Designing a nanobody against a bacterial cyclase

This site on a bacterial cyclase poses a problem of mixed chemistry. Arginine, lysine, glutamate and glutamine lie among small nonpolar patches, spread over helix, strand and loop, and a binder must cover that surface without stranding its polar groups. The structures and binding outcomes here are all computed, with no affinity measurements behind them.

Target sequence: MPTIFLQHRVADYESWRPAYDEDVERRSAAGLSEIGVFRKTGDENLVLLVWGAENVESFQAMLNSEDLKHKMQEAGVVSEPEIWIGEGL

Starting nanobody: QVQLQESGGGLVQPGGSLRLSCAASGSISKFYAMGWYRQAPGKQRELVAAIFSDGTTTYADSVKGRFTISRDNAKNTVYLQMNSLKPEDTAVYYCTAIESGGTDQYWGQGTQVTVSS

Backbone model:
């Protein structure tokens, strides 16, 4: 199963986290399961999201949707994502 | 190297207006987002307003309807027009920018805004 590592910058973690939590149905519909959410030590608004993906194409379709882009801006996401996808050994 | 320089802060009475400016050392077209944060003594830094490369803007609820963010690409400058100022708007205001294609964030040195009778 592919693992997705997605890093993005948020305006304020405490404001962003509830919006992220409320959007769980979109992630589930894309076949994503949460492995973890991390804040970078020394850079508290740089967030790393780690997801298991049933299907990479479904993840990419979700990521490219204009509705998600708008939702992320509303939630306070202020950067484009940096993405790394791999397989667990 | 990106450098951001704020100006336009100062002392103003409640109900007054100020316009903050943030001049960038290079073209602002390379930024995915630019914006303003503020920090009052003893409080966490908070987003005030942001403008994205596609022209979309966002505002903190506490300033919506009173503050307006805008950009002038020819002058490589982002502005914050602050109207109907209240004592709770007193803070150091920081300009910030985030480059396209990544998560790198740059900050200005800050400008003091004080709203006091």
């Amino acid at each position: 199963m592919p693992t997705i590592f997605l890093q993005h910058r948020v305006a304020d973690y405490e404001s962003w986290r509830p919006a992220y939590d409320e959007d769980v149905e979109r992630r589930s519909a894309a076949g994503l399961s949460e492995i973890g959410v991390f804040r970078k030590t020394g850079d508290e608004n740089l967030v790393l999201l780690v997801w298991g993906a049933e299907n990479v194409e479904s993840f990419q379709a979700m990521l490219n949707s204009e509705d998600l882009k708008h939702k992320m801006q509303e939630a306070g996401v202020v950067s484009e994502p940096e993405i790394w996808i791999g397989e667990g050994l | 190297q990106v450098q951001l320089q704020e100006s336009g802060g100062g002392l103003v009475q409640p109900g007054g207006s100020l316009r903050l400016s943030c001049a960038a050392s290079g073209s602002i077209s390379k930024f995915y987002a630019m914006g303003w944060y503020r920090q009052a003594p003893g409080k966490q830094r908070e987003l005030v307003a942001a403008i994205f490369s596609d022209g979309t803007t966002t505002y903190a609820d506490s300033v919506k309807g009173r503050f307006t963010i805008s950009r002038d690409n020819a002058k490589n400058t982002v502005y914050l027009q602050m109207n109907s100022l209240k004592p709770e708007d007193t803070a150091v205001y920081y300009c910030t920018a985030i480059e396209s294609g990544g998560t790198d964030q740059y900050w200005g040195q800050g400008t003091q805004v004080t709203v006091s009778s």

Residues are numbered sequentially along each chain, not by an antibody scheme. At the start, the binder's CDR1 lies against the target's V78, S79 and E80, and CDR2 meets the helix bearing K69 and Q73. CDR3 reaches the strand around target R9, while the binder's framework residues Y37 and L47 cover target A11. Each variant is made from the current lead, the best design so far, and compared with it.

1. How would A33G change the binder's engagement with the target? It is predicted to weaken engagement. A33 in CDR1 only grazes target V78, yet with glycine the complex cannot be modelled reliably. Losing the methyl group may loosen the loop or its seat on the nanobody core. The starting design stays the lead.

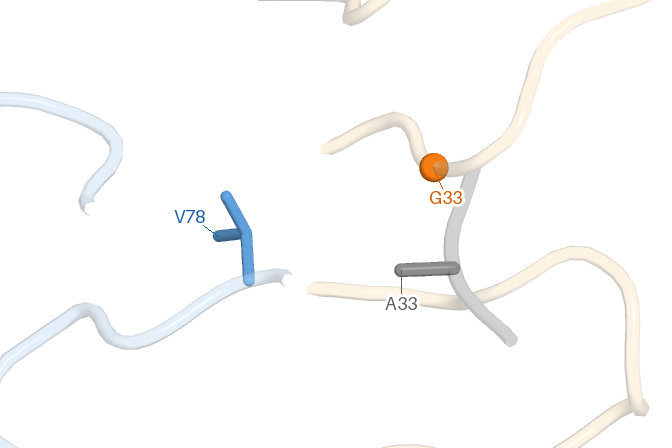
A33G beside target V78, with the old side chain gray, the new one orange and target residues blue. Throughout, dashed lines are the polar contacts of just the one model drawn; the text follows the consensus of the predictions, so the two can differ.

2. Is the T56Y+I98Y variant a weaker or stronger partner for the target? Stronger, the prediction suggests. In CDR2, T56 hardly reaches target Q73, whereas tyrosine spreads over H70, Q73 and E74 and hydrogen-bonds to E74. Binder T58 also settles against Q73 and E74. In CDR3, Y98 keeps the isoleucine's contacts with target R9 and V78 but gives up S79, while binder T103 and Q105 lose some packing. A ring tipped with a hydroxyl plausibly suits the polar helix, though this pair cannot apportion the credit. Both substitutions enter the lead.

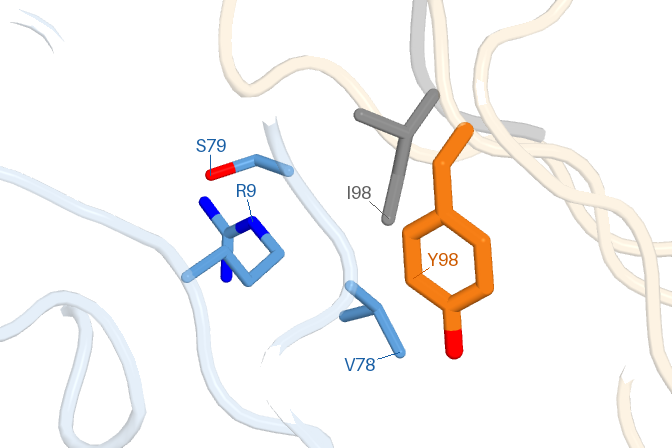
I98Y with target R9, V78 and S79.

3. What binding outcome is expected for Y56S+G102N? Binding is likely impaired relative to the lead, and no dependable pose emerges. Serine keeps a hydroxyl but lacks the ring that covers target H70, Q73 and E74. Asparagine adds bulk where CDR3's G102 skims target S79 and E82. Either could be responsible.

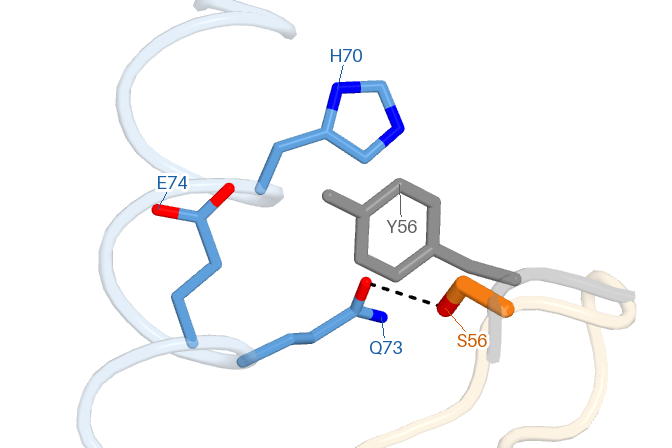
Y56S with target H70, Q73 and E74.

4. Does Y32D+G102D affect how the binder binds? It seems to: predicted binding weakens greatly, and the binder's placement becomes uncertain. The CDR1 tyrosine that lies on target V78, S79 and E80 is gone. Both new aspartates occupy positions near target glutamates, E80 and E82, so repulsion may compound the lost packing.

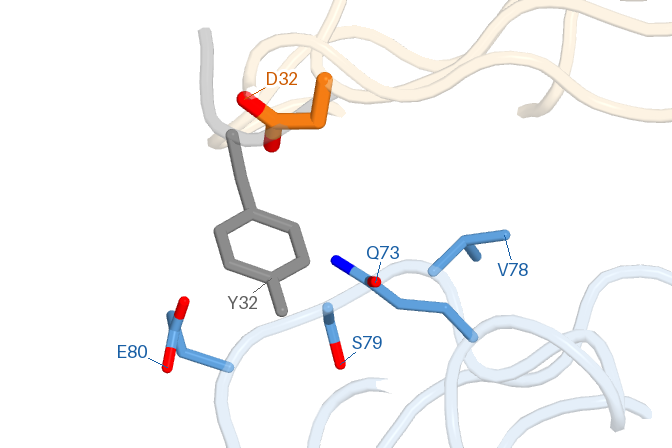
Y32D with target Q73, V78, S79 and E80.

5. What would Y56T+T103Y do to engagement? The model expects it to weaken, and finds no convincing arrangement. Position 56 reverts to threonine, giving up the ring on the target helix. In the lead, CDR3's T103 touches target L46 and makes a backbone hydrogen bond to R9, a close approach that may leave little room for tyrosine.

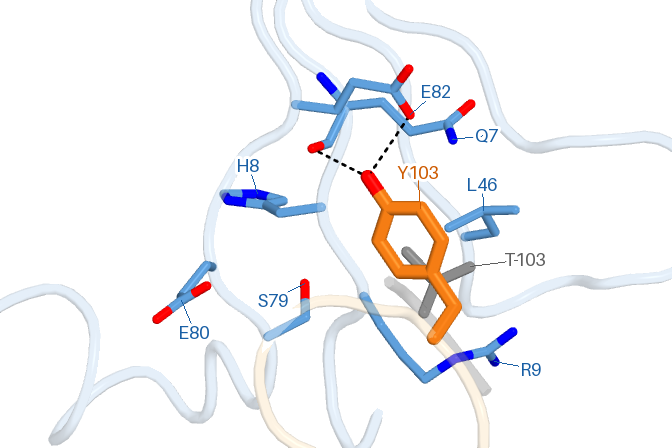
T103Y with target Q7, H8, R9, L46, S79, E80 and E82.

6. Does F52L+Y56L make a weaker or stronger partner? Weaker, it appears from the prediction, with no trustworthy pose. Both CDR2 rings rest against target Q73 in the lead. Leucine preserves nonpolar character but offers neither a flat face nor Y56's hydrogen bond to target E74, so hydrophobicity alone may not be enough here.

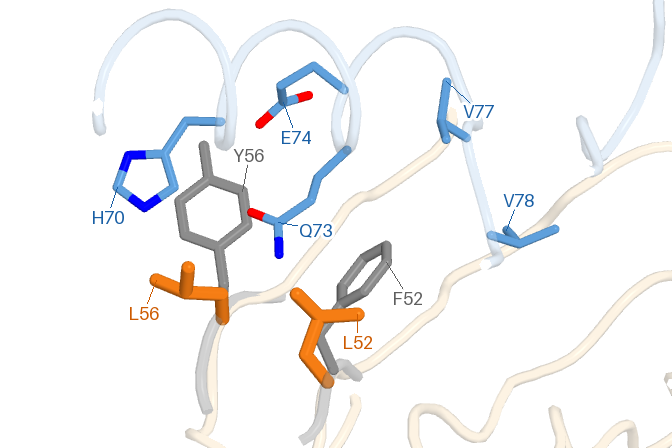
F52L+Y56L laid onto the earlier design's pose, with target H70, Q73, E74, V77 and V78.

7. How is T57R+T58N expected to compare with the lead? Binding is likely comparable. In CDR2, T57 only brushes target E74, and arginine finds no lasting partner. N58 trades threonine's packing for hydrogen bonds to the target backbone at Q73 and E74. Binder F52, D54 and Q105 gain contacts, but Y56 loses its hydrogen bond to E74. Gains and losses seem to cancel, and the lead is unchanged.

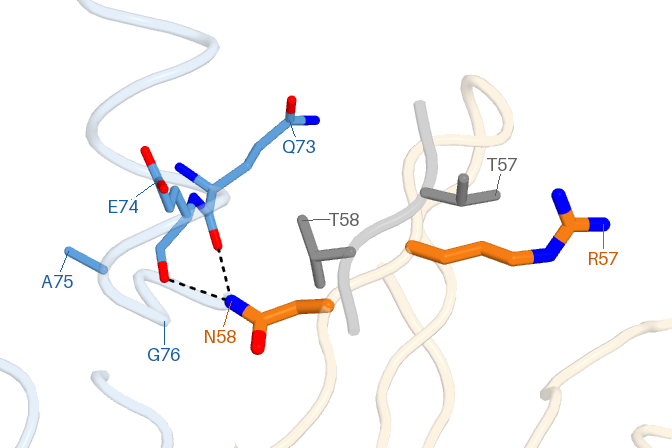
T57R+T58N with target Q73, E74, A75 and G76.

8. Does Y32W alter binding? It seems to: modelled binding weakens. Tryptophan keeps the tyrosine's contacts with target S79 and E80 but misses V78. Binder Q105 gains packing against target R9, while T58 comes away from Q73 and E74. In this background, the larger ring may shift the binder at CDR2's expense.

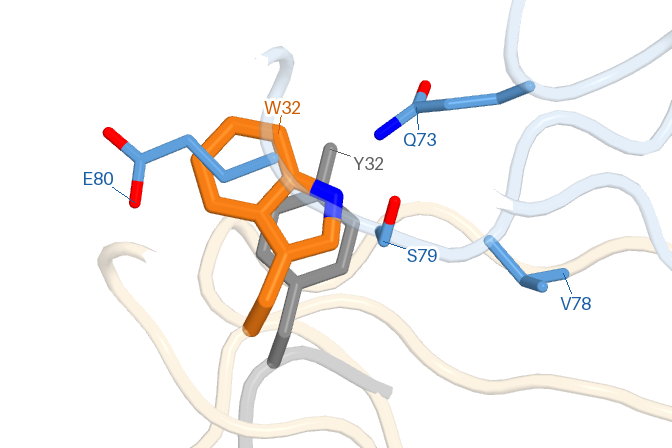
Y32W with target Q73, V78, S79 and E80.

9. How would Y98L change engagement? It is predicted to weaken it. Tyrosine lies against target R9 and V78, whereas leucine contacts V78 and S79, leaving binder Q105 to lean on R9. An aromatic face generally pairs well with arginine, but these contacts alone do not establish the cause.

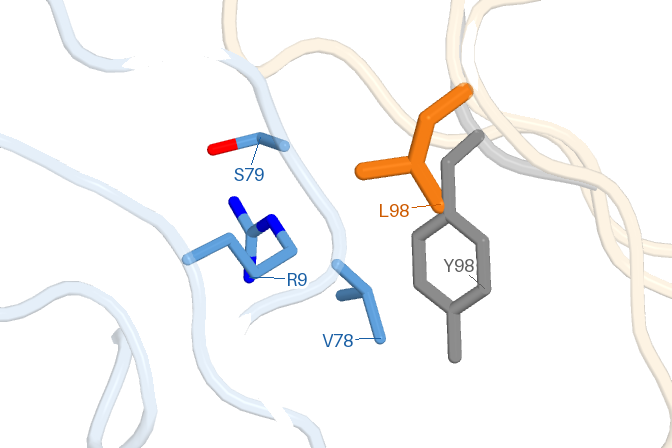
Y98L with target R9, V78 and S79.

10. Is Y32L+Y98F a weaker or stronger partner? Much weaker, by prediction, and no credible complex results. Leucine replaces the ring on the target's V78 to E80 loop, while phenylalanine removes just the hydroxyl from the residue facing R9 and V78. The change at 32 is chemically larger, but their effects cannot be separated.

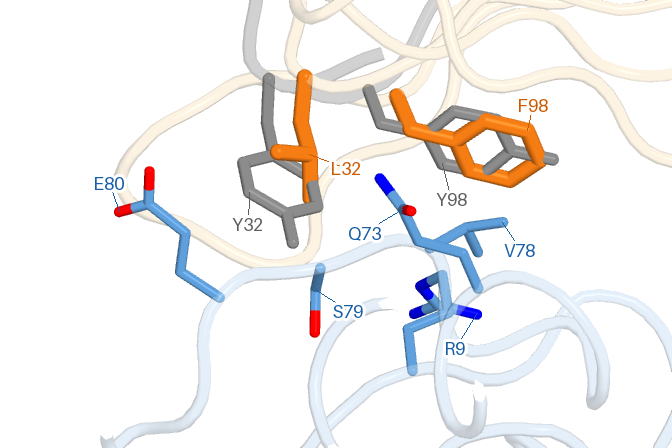
Y32L+Y98F with target R9, Q73, V78, S79 and E80.

11. What is the expected outcome of Y32N+T58Q? Binding is likely to be severely impaired, with the pose left unresolved. Asparagine offers the target loop far less surface than tyrosine, and glutamine puts a longer, more flexible chain where T58 meets target Q73 and E74. As an uncharged replacement at 32 features here, repulsion is not the only possible concern at that position.

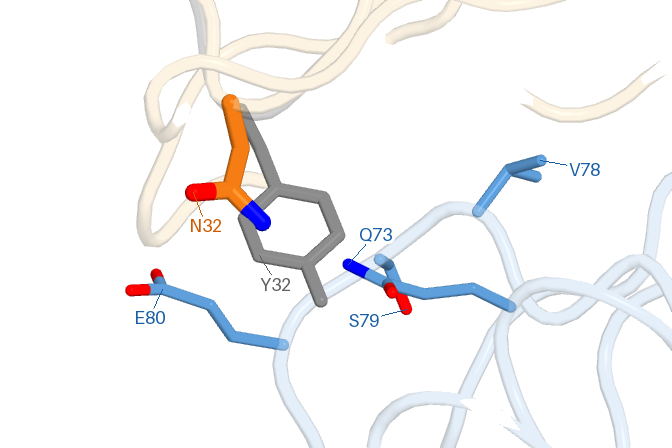
Y32N laid onto the earlier design's pose, with target Q73, V78, S79 and E80.

12. Does Q105E affect binding? It seems to: computed binding improves. The CDR3 glutamine makes only glancing contact with target R9, while glutamate lies against it and forms a salt bridge. The side chains are nearly the same shape, so complementary charge is the likely reason. E105 joins the lead.

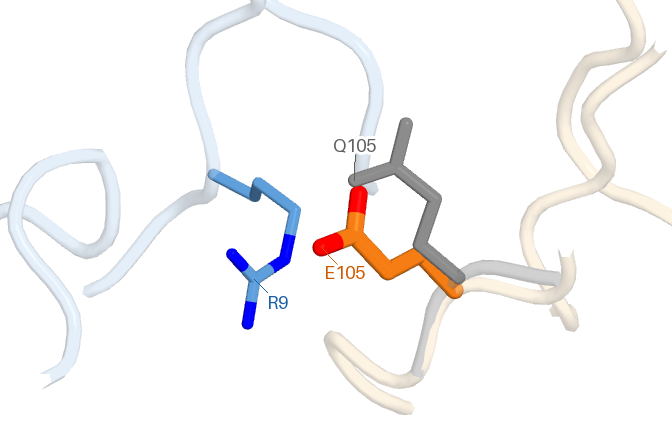
Q105E with target R9.

13. How would Y56S+E105Q change engagement? It is expected to weaken sharply, and the binder has no well-defined position. The variant gives up both the salt bridge to target R9 and the ring on H70, Q73 and E74. It differs from the previous lead, which docks well enough to model, only by Y56S, which points to a real role for that tyrosine.

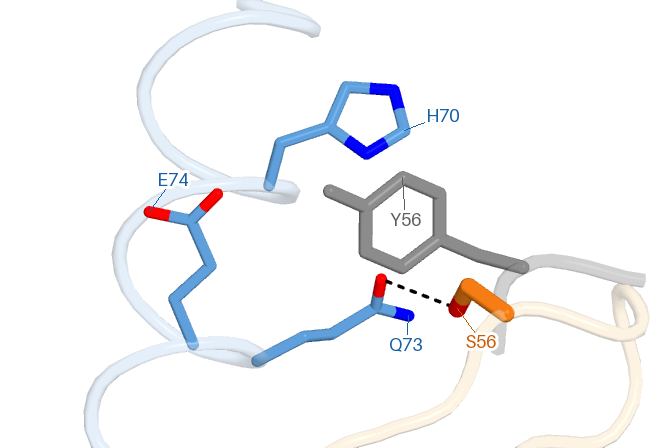
Y56S with target H70, Q73 and E74.

14. With E105 in place, is Y32W a weaker or stronger partner? Stronger, the model indicates. Tryptophan again contacts target S79 and E80 and misses V78, but this time binder T58 stays on the helix. The salt bridge may steady the binder enough to accommodate the larger ring, although the local contacts do not explain the gain. W32 is carried forward.

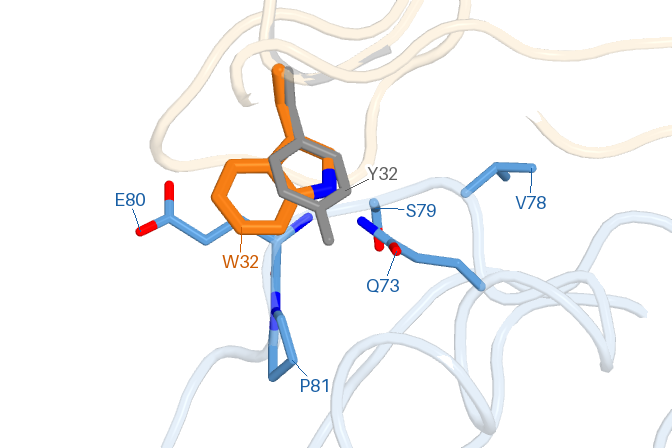
Y32W with target Q73, V78, S79, E80 and P81.

15. What outcome is expected for Y98I? Binding is likely comparable to the lead's. Isoleucine contacts target V78 and S79 instead of R9 and V78, and binder E105 loses its salt bridge. Leucine makes the same contacts in variant 9 and fares worse, so these contacts do not explain the tie; side-chain shape or the newer background may matter. Y98 stays.

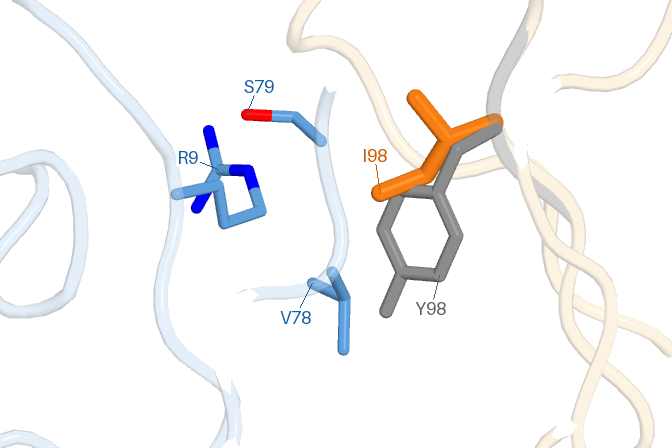
Y98I with target R9, V78 and S79.

16. Does T103W affect binding? It seems to: predicted binding falls steeply, and no reliable pose is found. Threonine fits beside target L46 with a backbone hydrogen bond to R9. Tryptophan probably crowds this approach to the strand, as tyrosine may in variant 5.

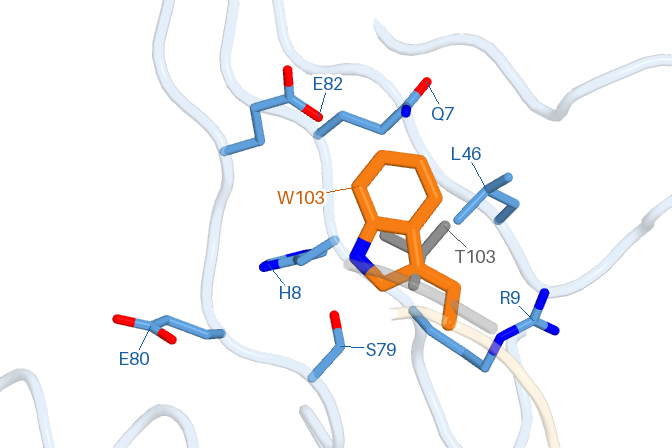
T103W with target Q7, H8, R9, L46, S79, E80 and E82.

17. How would D54E+G102L change engagement? It is predicted to weaken it greatly. In CDR2, E54 keeps the salt bridge to target K69, no longer sits close to the like-charged E66, and hydrogen-bonds to Q73. Where G102 only skirts target S79, E80 and E82, leucine contacts Q7, H8, L46 and E82 and makes a backbone hydrogen bond to R9. These apparent gains do not explain the result, though replacing glycine could strain CDR3.

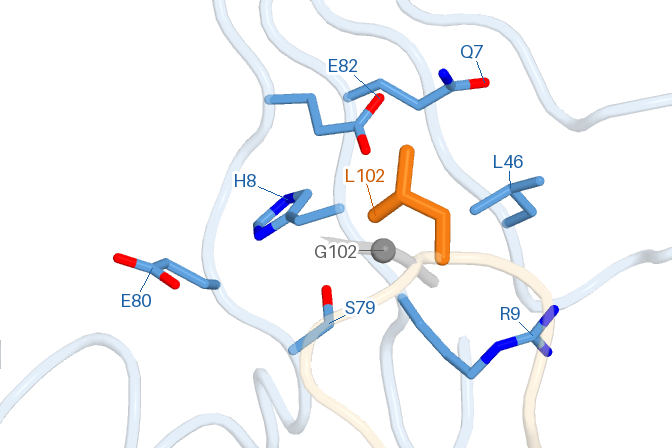
G102L with target Q7, H8, R9, L46, S79, E80 and E82.

18. Is Y56S+Y98V a weaker or stronger partner? Far weaker, according to the prediction. Serine hydrogen-bonds to target Q73 but gives up the tyrosine's packing and its bond to E74, and binder T58 also loses E74. Valine touches target S79 instead of R9 and V78. Shrinking both residues probably leaves too little surface covered, and the lead stands.

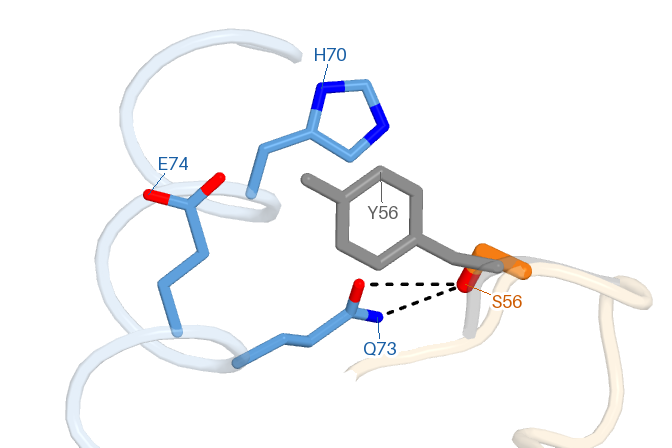
Y56S with target H70, Q73 and E74.

The best design overall is variant 14, which carries Y32W+T56Y+I98Y+Q105E. It is predicted to bind far better than the start, with moderate confidence in the modelled interface.

Final nanobody: QVQLQESGGGLVQPGGSLRLSCAASGSISKFWAMGWYRQAPGKQRELVAAIFSDGYTTYADSVKGRFTISRDNAKNTVYLQMNSLKPEDTAVYYCTAYESGGTDEYWGQGTQVTVSS

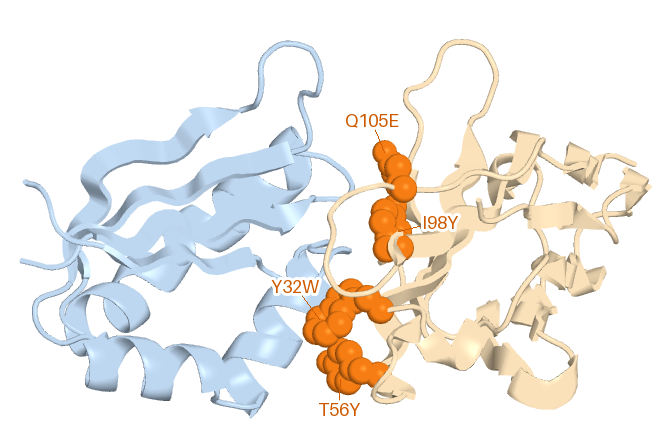
The final complex, with the target pale blue, the binder pale orange and side chains that differ from the start as orange spheres.

The predictions favor a binder that engages the target's helix, loop and strand together. On the helix, they favor tyrosine at binder position 56 to cover H70, Q73 and E74, supported by F52, T58 and the salt bridge from D54 to target K69. On the loop at S79 and E80, they favor an aromatic residue at binder position 32, with tryptophan ahead only once E105 is present. At target R9, they favor glutamate at binder position 105 and a compact threonine at 103. Position 98 does about equally well with tyrosine or isoleucine in the final background. Throughout the leads, binder Y37 and L47 cover target A11, and the backbone of G101 bonds to target E80.

The predictions argue against glycine at binder position 33 and a bulky ring at 103. They also discourage smaller residues at 32 or 56 and replacement of G102, though that evidence comes mostly from paired substitutions. Extra contacts alone do not assure better predicted binding, and a substitution's effect can reverse when the rest of the binder changes.